# Tuning a minibinder against a DUF86 protein

The target is a DUF86 domain-containing protein from Cyanobacteriota.

Target sequence: MTANRDLESLIDIHHYSQNAIFFVSAITKVEFVEDQKTIAAVMYAIAVMGEATKRLSKEFREQHSYLSWKELAGLRDRLVHDYKNIDLDILWDVVSVEIPALLVSLEPLLPKQNE

Starting binder sequence: SKAEEFLKMSQEDKVKMKFKKSKRFHKKNISDEQLKEIIERVKENPKLLEIYVQQFAKYLKDKE

Folding the sequences together gives this model.
């Protein structure tokens, strides 16, 4: 059932990408770095995106190799130093630039909406 | 400002500019064909375009 699992994983990656962006949409970087609740919510979204990426088939990843699936799968771990410290400058750049760019790259891979 | 200049760009140029700044998840330069498909799908989803544009404009302001 590889095709169905790949689609489910893409939907999760797309959904949690949107969540991460929405969580920070109304705040500045200064507010973000002092907001433990929002930081935790963004990190959770990133963790889910990474786990969903790991479920993608090898065939799917090869078909869309312009995306760095390895980077996405390991993103949460790359943001954490010393098991508990988060690089907040990198996290802010990720949620402000990298995740929005990923979100738009995912659009052609999803079924078109009839809305 | 850079944010104001960005907000005045065409939809196509806004997408292109964001990809110039985003290298983490893209192994190499996106082909013109892939970029065209992305732009087409973004135009069909106004909510996505709004999110993309506002978040990047905010990022540009924070860098000033």
């Amino acid at each position: 059932m590889t095709a169905n699992r790949d689609l489910e994983s893409l939907i999760d990656i797309h959904h949690y990408s949107q969540n991460a962006i929405f969580f920070v949409s109304a705040i500045t970087k200064v507010e973000f770095v002092e907001d433990q609740k929002t930081i935790a919510a963004v990190m959770y979204a990133i963790a889910v995106m990474g786990e969903a990426t790991k479920r993608l088939s090898k065939e799917f990843r090869e078909q869309h190799s312009y995306l760095s699936w390895k980077e996405l799968a390991g993103l949460r771990d790359r943001l954490v130093h010393d098991y508990k410290n988060i690089d907040l400058d990198i996290l802010w750049d990720v949620v402000s630039v990298e995740i929005p760019a990923l979100l738009v790259s995912l659009e052609p891979l999803l079924p078109k909406q009839n809305e | 400002s850079k944010a104001e200049e960005f907000l005045k760009m065409s939809q196509e140029d806004k997408v292109k500019m964001k990809f110039k700044k985003s290298k983490r998840f893209h192994k190499k330069n996106i082909s013109d064909e892939q970029l065209k498909e992305i732009i087409e799908r973004v135009k069909e989803n106004p909510k996505l375009l709004e999110i993309y544009v506002q978040q990047f404009a905010k990022y540009l302001k924070d860098k000033e």

All structures and outcomes here are computed predictions, plausible but untested by experiment.

## Mutant 1: K27H, I38M

The binder's Lys27, in a loop, pairs its backbone with that of target Tyr66 and leans on Ser68. Binder Ile38, in helix 3, rests against the target's Val104, Ser105 and Pro108.

The mutant ranks lower than the starting design, which remains the reference, the best design so far. It has no reliable bound pose. Flexible methionine may fit less snugly than isoleucine, but either mutation could be responsible.

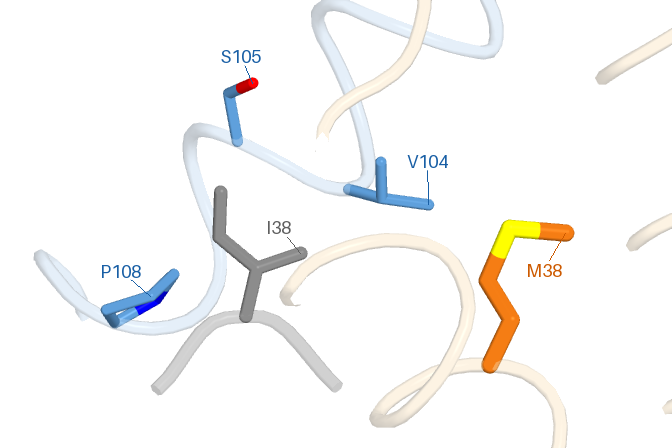
I38M overlaid on the reference pose, with the old side chain gray, the new one orange, and target Val104, Ser105 and Pro108 blue. Throughout, dashed lines are the polar contacts of just the one model drawn; a bond that most other predictions lack is treated as absent in the text.

## Mutant 2: R41A, D62E

Arg41, in binder helix 3, hydrogen-bonds to the target backbone at Glu107, Leu110 and Pro111, and lies against Glu107, Pro108 and Lys112. Asp62, in binder helix 4, only grazes target Lys29 and Trp92.

The result is a predicted gain, and this becomes the reference. Ala41 gives up the hydrogen bonds but still touches target Glu107 and Pro108, while the longer Glu62 settles against target Lys29. Arginine's bonds seem dispensable, perhaps because water can replace them, though the two mutations' effects can't be separated.

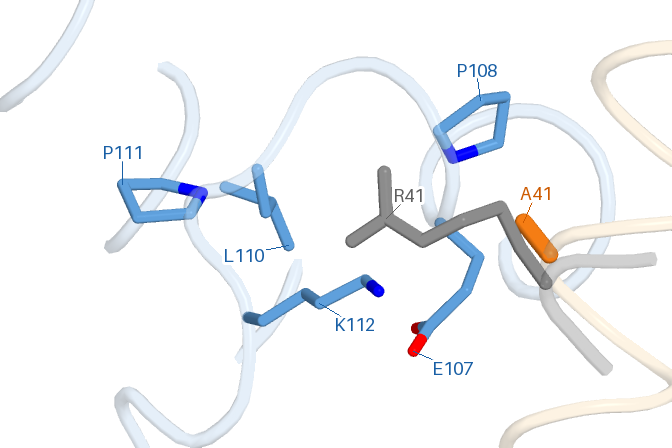
R41A beside target Glu107, Pro108, Leu110, Pro111 and Lys112.

## Mutant 3: I30P

Ile30 sits in the binder loop leading into helix 3, where it contacts target Tyr66.

Proline here is predicted to be very harmful and is dropped. The binder can no longer be placed with confidence. Proline restricts the backbone and removes its amide hydrogen, so it may distort the loop as well as offering the tyrosine less surface.

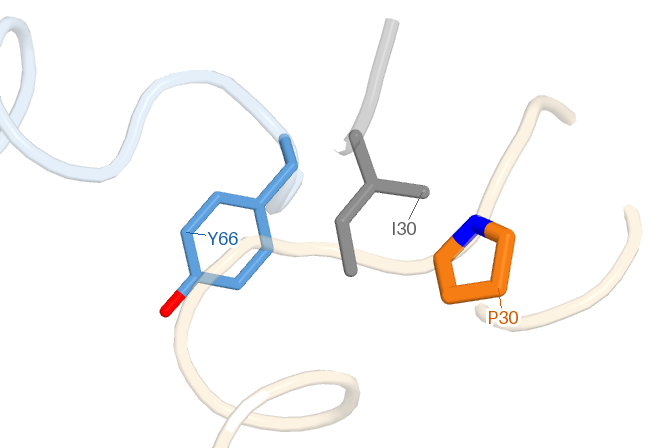
I30P on the reference pose, next to target Tyr66.

## Mutant 4: Q55N, K58I

Both positions lie in binder helix 4. Gln55 touches target Ile21, while Lys58 hydrogen-bonds to the target backbone at Val24, Ser25 and Ile27 and lies against Trp92.

This pair underperforms in silico, so the reference stands. Asn55 only brushes the target, and Ile58 trades the hydrogen bonds for contact with target Ala26. New contacts elsewhere, including a salt bridge from binder Lys63 to target Asp93, don't make up the difference. Lysine's positive tip probably suits the exposed carbonyls where a target helix ends, although shortening Gln55 may also cost something.

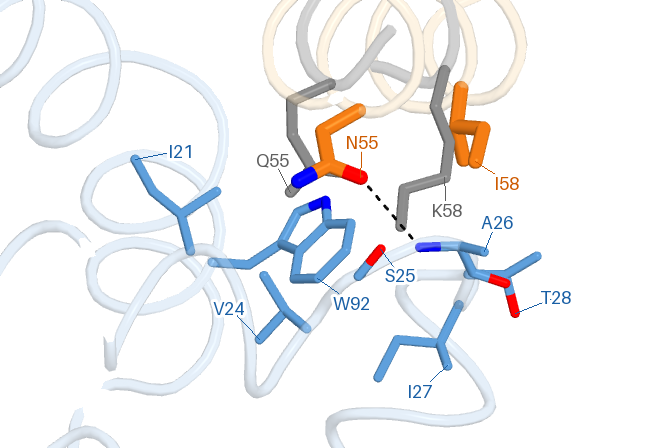
K58I and Q55N with target Ile21, Val24, Ser25, Ala26, Ile27 and Trp92.

## Mutant 5: F25L

The binder's loop residue Phe25 nestles among target Glu71, Leu72, Leu75, Glu98 and Leu102, and its backbone pairs with that of target Ser68.

The mutant ranks far lower and is set aside. No dependable pose emerges. Leucine is hydrophobic too, so the pocket likely needs the size and flat shape of the ring.

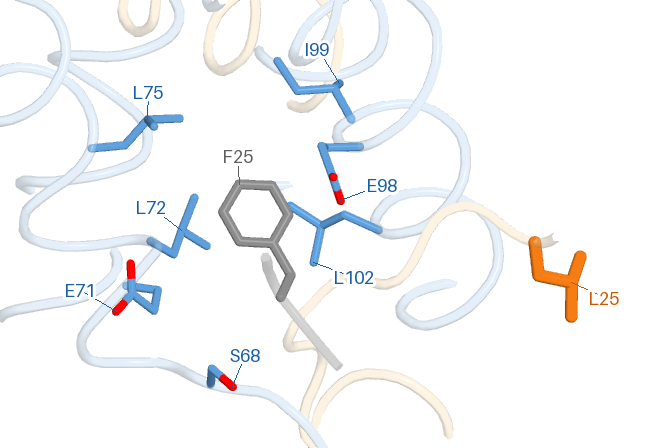
F25L on the reference pose, among target Glu71, Leu72, Leu75, Glu98 and Leu102.

## Mutant 6: Q34E

Gln34, in binder helix 3, lies against target Tyr66. Glutamate has nearly the same shape but carries a negative charge.

The swap brings a large predicted loss, and the reference is unchanged. The model finds no convincing complex. The charge may be unwelcome in this particular sequence, but the tyrosine contact alone doesn't explain so large an effect.

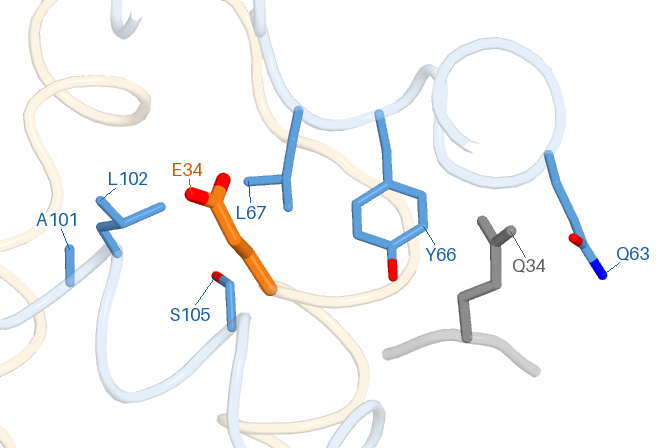
Q34E on the reference pose, near target Gln63, Tyr66 and Leu67.

## Mutant 7: K21A, E37A, K63N

In binder helix 2, Lys21 skims target Val97 and Glu98. Binder Glu37, in helix 3, just reaches target Pro108, and binder Lys63, in helix 4, has no lasting target contact.

The trio outperforms the reference in silico and is carried forward. The new side chains remain just as peripheral. Elsewhere, binder Lys18 gains hydrogen bonds to target Ser105 and the Ala101 backbone and now touches Val104, which binder Val42 lets go. Trimming charged side chains at the rim may help indirectly, by letting the interface settle differently.

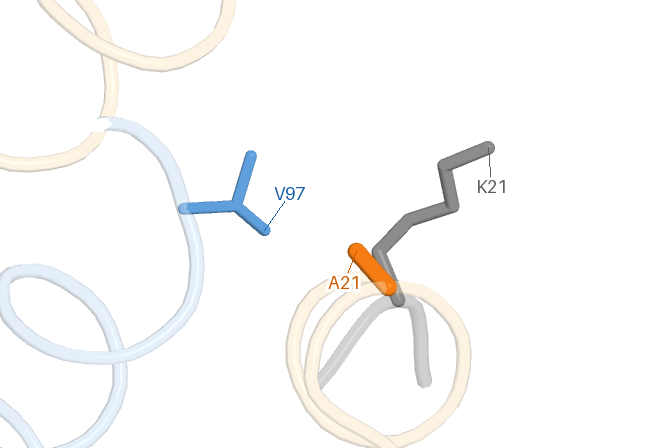
K21A beside target Val97.

## Mutant 8: A21K, H26R, Q34L, I51G

Binder Ala21 grazes target Val97 and Glu98. The loop's His26 touches target Leu67 and Ala101 and hydrogen-bonds to Ser105. Binder Gln34 meets target Tyr66 and bonds to the Gln63 backbone, while Ile51, in binder helix 4, contacts target Ile21 and Leu103.

Together these mutations are predicted to be very harmful, and none is kept. Without a trustworthy pose, the cause is open. Arginine may not fit the histidine's site, leucine has no hydrogen-bonding side chain, and glycine removes packing and tends to loosen helices.

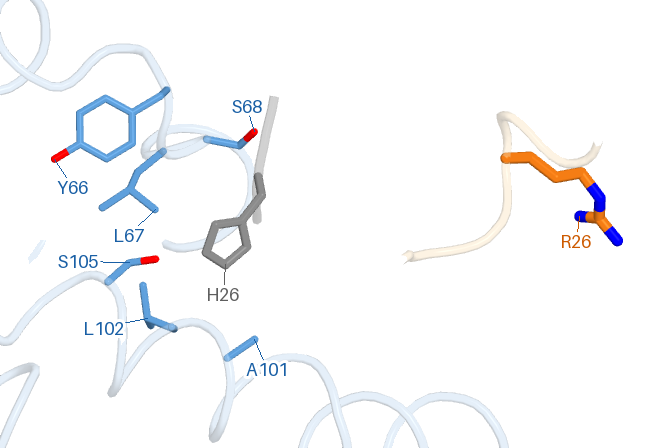
H26R on the reference pose, with target Leu67, Ala101 and Ser105.

## Mutant 9: L48I

Leu48, in binder helix 4, sits against target Leu103, Val104 and Glu107. Isoleucine is the same size but branches closer to the backbone.

A large predicted gain makes this the new reference. Ile48 touches the same target residues. Farther away, binder Lys27 leaves target Tyr66 and forms a salt bridge with Glu71, and binder Ser22 loses its packing against target Glu98. The altered shape may subtly reseat the binder, but the local contacts don't account for the gain.

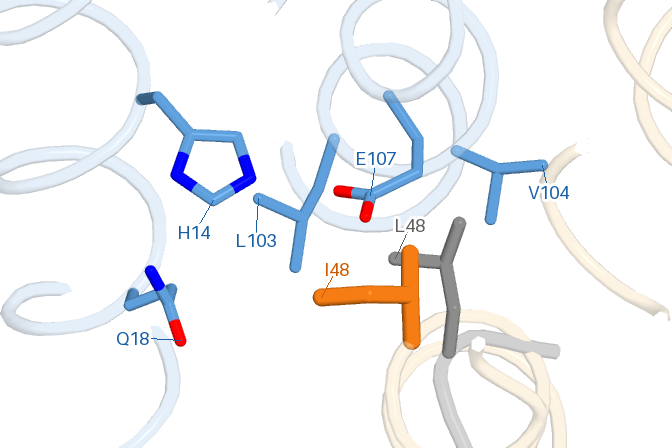
L48I with target His14, Gln18, Leu103, Val104 and Glu107.

## Mutant 10: F25L, Q34E

Binder Phe25 fills the target pocket around Leu72, Leu75, Ile99 and Leu102, with its backbone bonded to target Ser68 and Glu98. Binder Gln34 still rests on target Tyr66.

The combination underperforms badly in silico and is discarded. Its placement on the target is uncertain, as it is for each mutation alone. Ile48 evidently can't offset the pair.

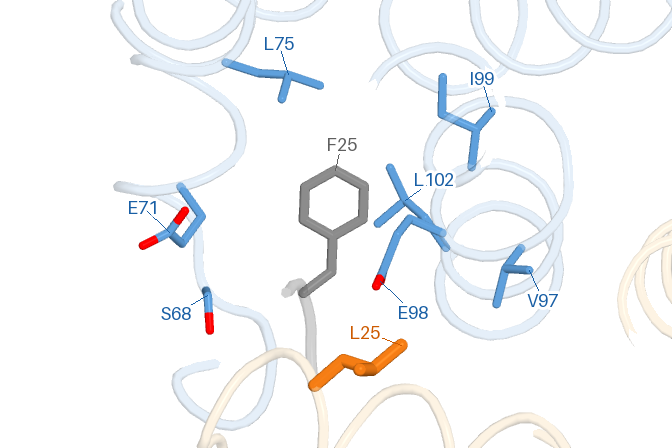
F25L on the reference pose, with target Ser68, Leu75, Ile99 and Leu102.

## Mutant 11: A21T, R24H, F25L

Binder Ala21 lightly touches target Val97 and Glu98. In the binder loop, Arg24 lies along target Glu98 and bonds through its backbone to that residue and Ser68, while Phe25 occupies its pocket.

This mutant ranks far below the reference, which stays. No clear binding mode is found. Losing the Phe25 ring could be enough to explain that, so we learn little about the other mutations.

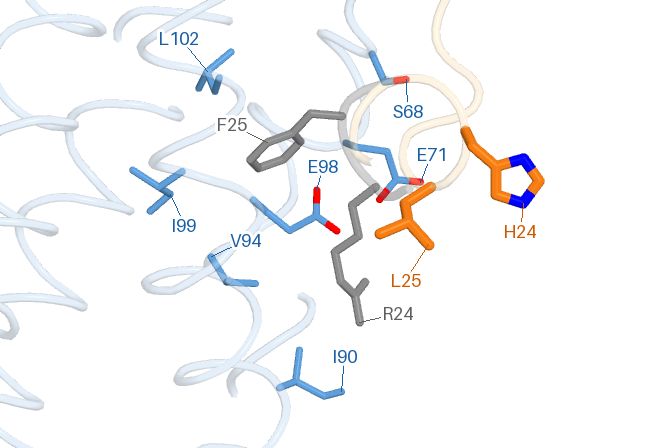
F25L and R24H on the reference pose, near target Ser68, Val94, Glu98 and Leu102.

## Mutant 12: F25L

Here F25L comes alone, in the binder carrying Ile48. The original ring contacts target Glu71, Leu72, Leu75, Glu98, Ile99 and Leu102.

The predicted loss is again large, and Phe25 is retained. The model can't settle on a pose. The same isolated result in two backgrounds strengthens the inference that this ring anchors the loop.

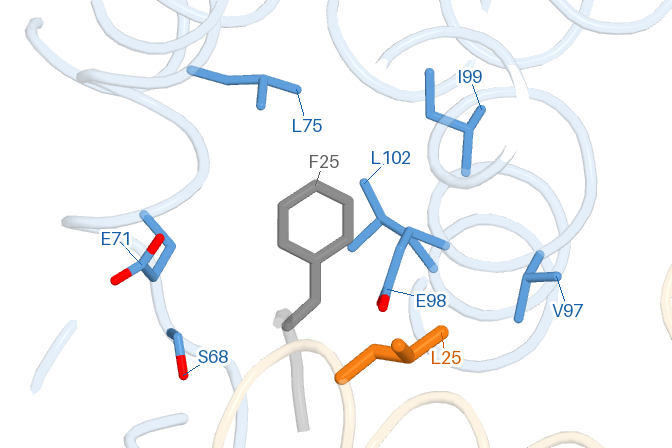
F25L on the reference pose, surrounded by target Glu71, Leu75, Glu98, Ile99 and Leu102.

## Mutant 13: H26Y, Q55N, E62F

Binder His26 rests on target Leu67 and Ala101 and bonds to Ser105. Binder Gln55 touches target Ile21 and Pro100. Binder Glu62 hydrogen-bonds to the target's Lys29 backbone and to Trp92, which it also leans on.

The set is predicted to be strongly harmful and goes no further. The modelled complex is unreliable. Phenylalanine can't make glutamate's hydrogen bonds, and tyrosine may be too long to stand in for histidine, but no single cause is isolated.

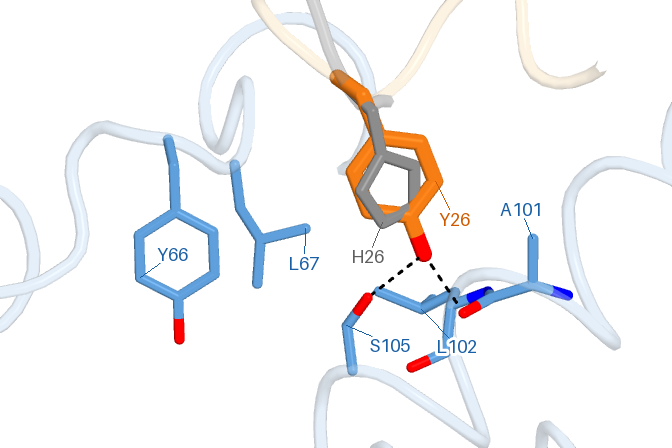
H26Y with target Tyr66, Leu67, Ala101, Leu102 and Ser105.

## Mutant 14: K18M, Q34E, I48D, F56Y

Lys18, in binder helix 2, touches target Ala101 and Val104 and bonds to Ser105 and the Ala101 backbone. Binder Gln34 contacts target Tyr66. In binder helix 4, Ile48 meets target Leu103, Val104 and Glu107, and Phe56 meets target Val97.

The mutant ranks higher, and all four mutations enter the reference. Met18 lies on target Pro100 and Ala101, and Asp48 exchanges packing for a hydrogen bond to target Gln18. Glu34 and Tyr56 keep their predecessors' partners. Binder Val15 and Phe19 gain contact with target Val104, while some contacts lapse, including binder Ile51 with target Ile21.

Methionine plausibly helps helix 2 cover a nonpolar patch, though the credit belongs to the group. Q34E, very harmful in silico in mutant 6, is either tolerated or outweighed here.

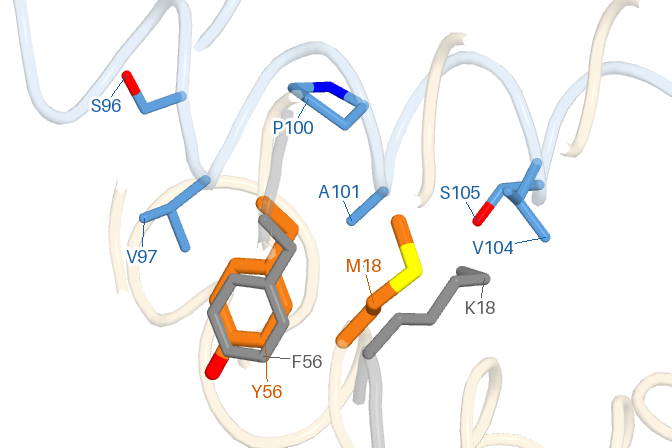
K18M and F56Y with target Val97, Pro100, Ala101 and Val104.

## Mutant 15: A21L, K28T, K58Y, E62Y

Binder Ala21 skims target Val97 and Glu98, and the binder loop's Lys28 skims target Ser65 and Tyr66. Binder Lys58 and Glu62 hydrogen-bond to the target backbone between Val24 and Lys29. Both touch target Trp92, and Glu62 bonds to it too.

A large predicted loss leaves the reference in place. No credible pose remains. Bulky, neutral tyrosines probably can't reproduce the polar network at 58 and 62, though the peripheral mutations may contribute.

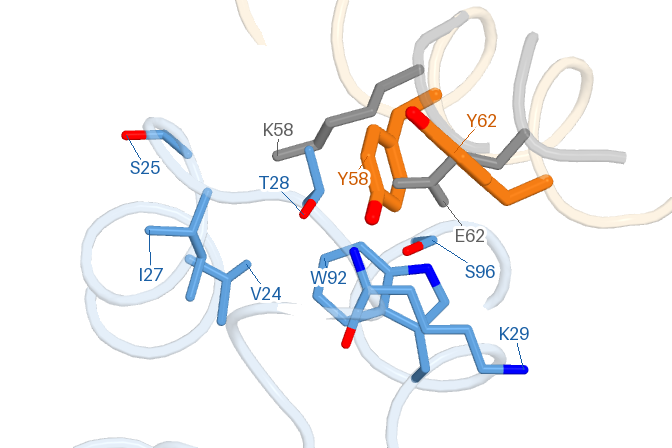
K58Y and E62Y on the reference pose, with target Val24, Ser25, Ile27, Lys29 and Trp92.

## Mutant 16: A21E, Y56K

Binder Ala21 makes only glancing contact with target Val97 and Glu98, whereas binder Tyr56 rests against that valine.

The pair underperforms in silico and isn't adopted. Neither new residue holds a steady contact with the target. Nearby packing shuffles, with binder Met18 moving from target Pro100 to Val104. Lysine likely covers the valine less well than an aromatic ring, and Glu21 may be repelled by target Glu98.

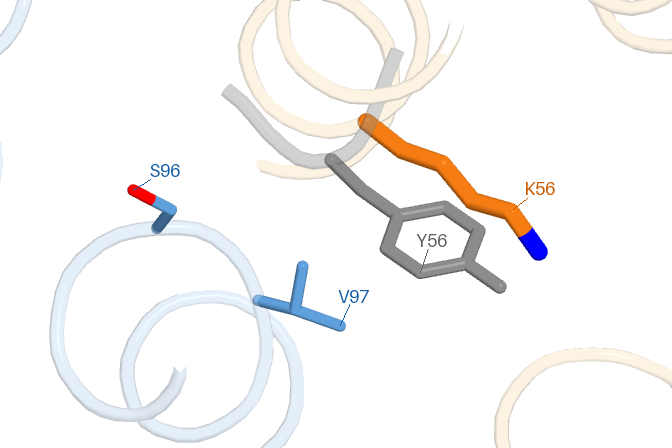
Y56K beside target Ser96 and Val97.

## The final design

Mutant 14 is the best overall. It ranks far higher than the start and has a confidently predicted interface. Its accumulated mutations are K18M, K21A, Q34E, E37A, R41A, L48D, F56Y, D62E and K63N.

Final sequence: SKAEEFLKMSQEDKVKMMFKASKRFHKKNISDEELKAIIEAVKENPKDLEIYVQQYAKYLKENE

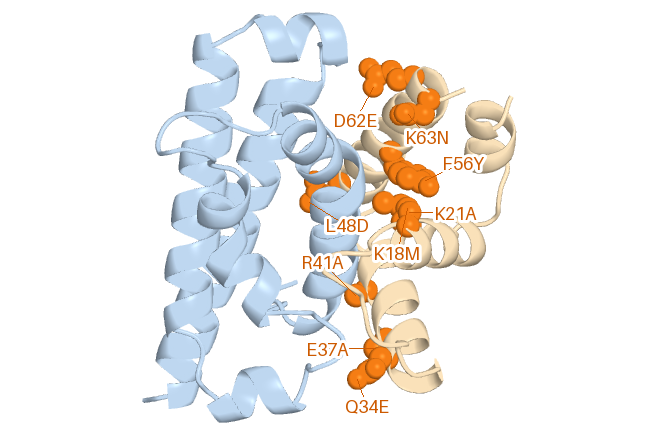
The final complex, with the target pale blue, the binder pale orange, and side chains that differ from the start as orange spheres.

## What this target wants from a binder

The predictions most clearly favor phenylalanine at binder position 25, in the pocket lined by target Leu72, Leu75 and Leu102. The surrounding binder loop hydrogen-bonds to target Ser68 and Glu98, and supplies His26 for target Ser105, a positive Lys27 for target Glu71, and a hydrophobic Ile30 for target Tyr66.

Along the target's Val97, Pro100, Ala101 and Val104, they favor nonpolar cover from binder Val15, Met18, Phe19, Ile38 and Tyr52, with an aromatic ring at 56. Near target Trp92 and the exposed backbone from Val24 to Lys29, they favor long polar side chains, the binder's Lys58 and Glu62. These preferences rest on modelled contacts and grouped mutations, so they are less certain.

At binder position 48, isoleucine far outperforms leucine in silico, yet the best design has an aspartate bonded to target Gln18, a change never tried alone. Alanine appears sufficient at binder positions 21, 37 and 41.

The predictions argue against leucine at 25, proline at 30 and, more tentatively, larger residues at 26, lysine at 56, and hydrophobic or aromatic replacements at 58 and 62. Glutamate at 34 calls for caution, since it appears in a higher-ranking design only alongside K18M, I48D and F56Y.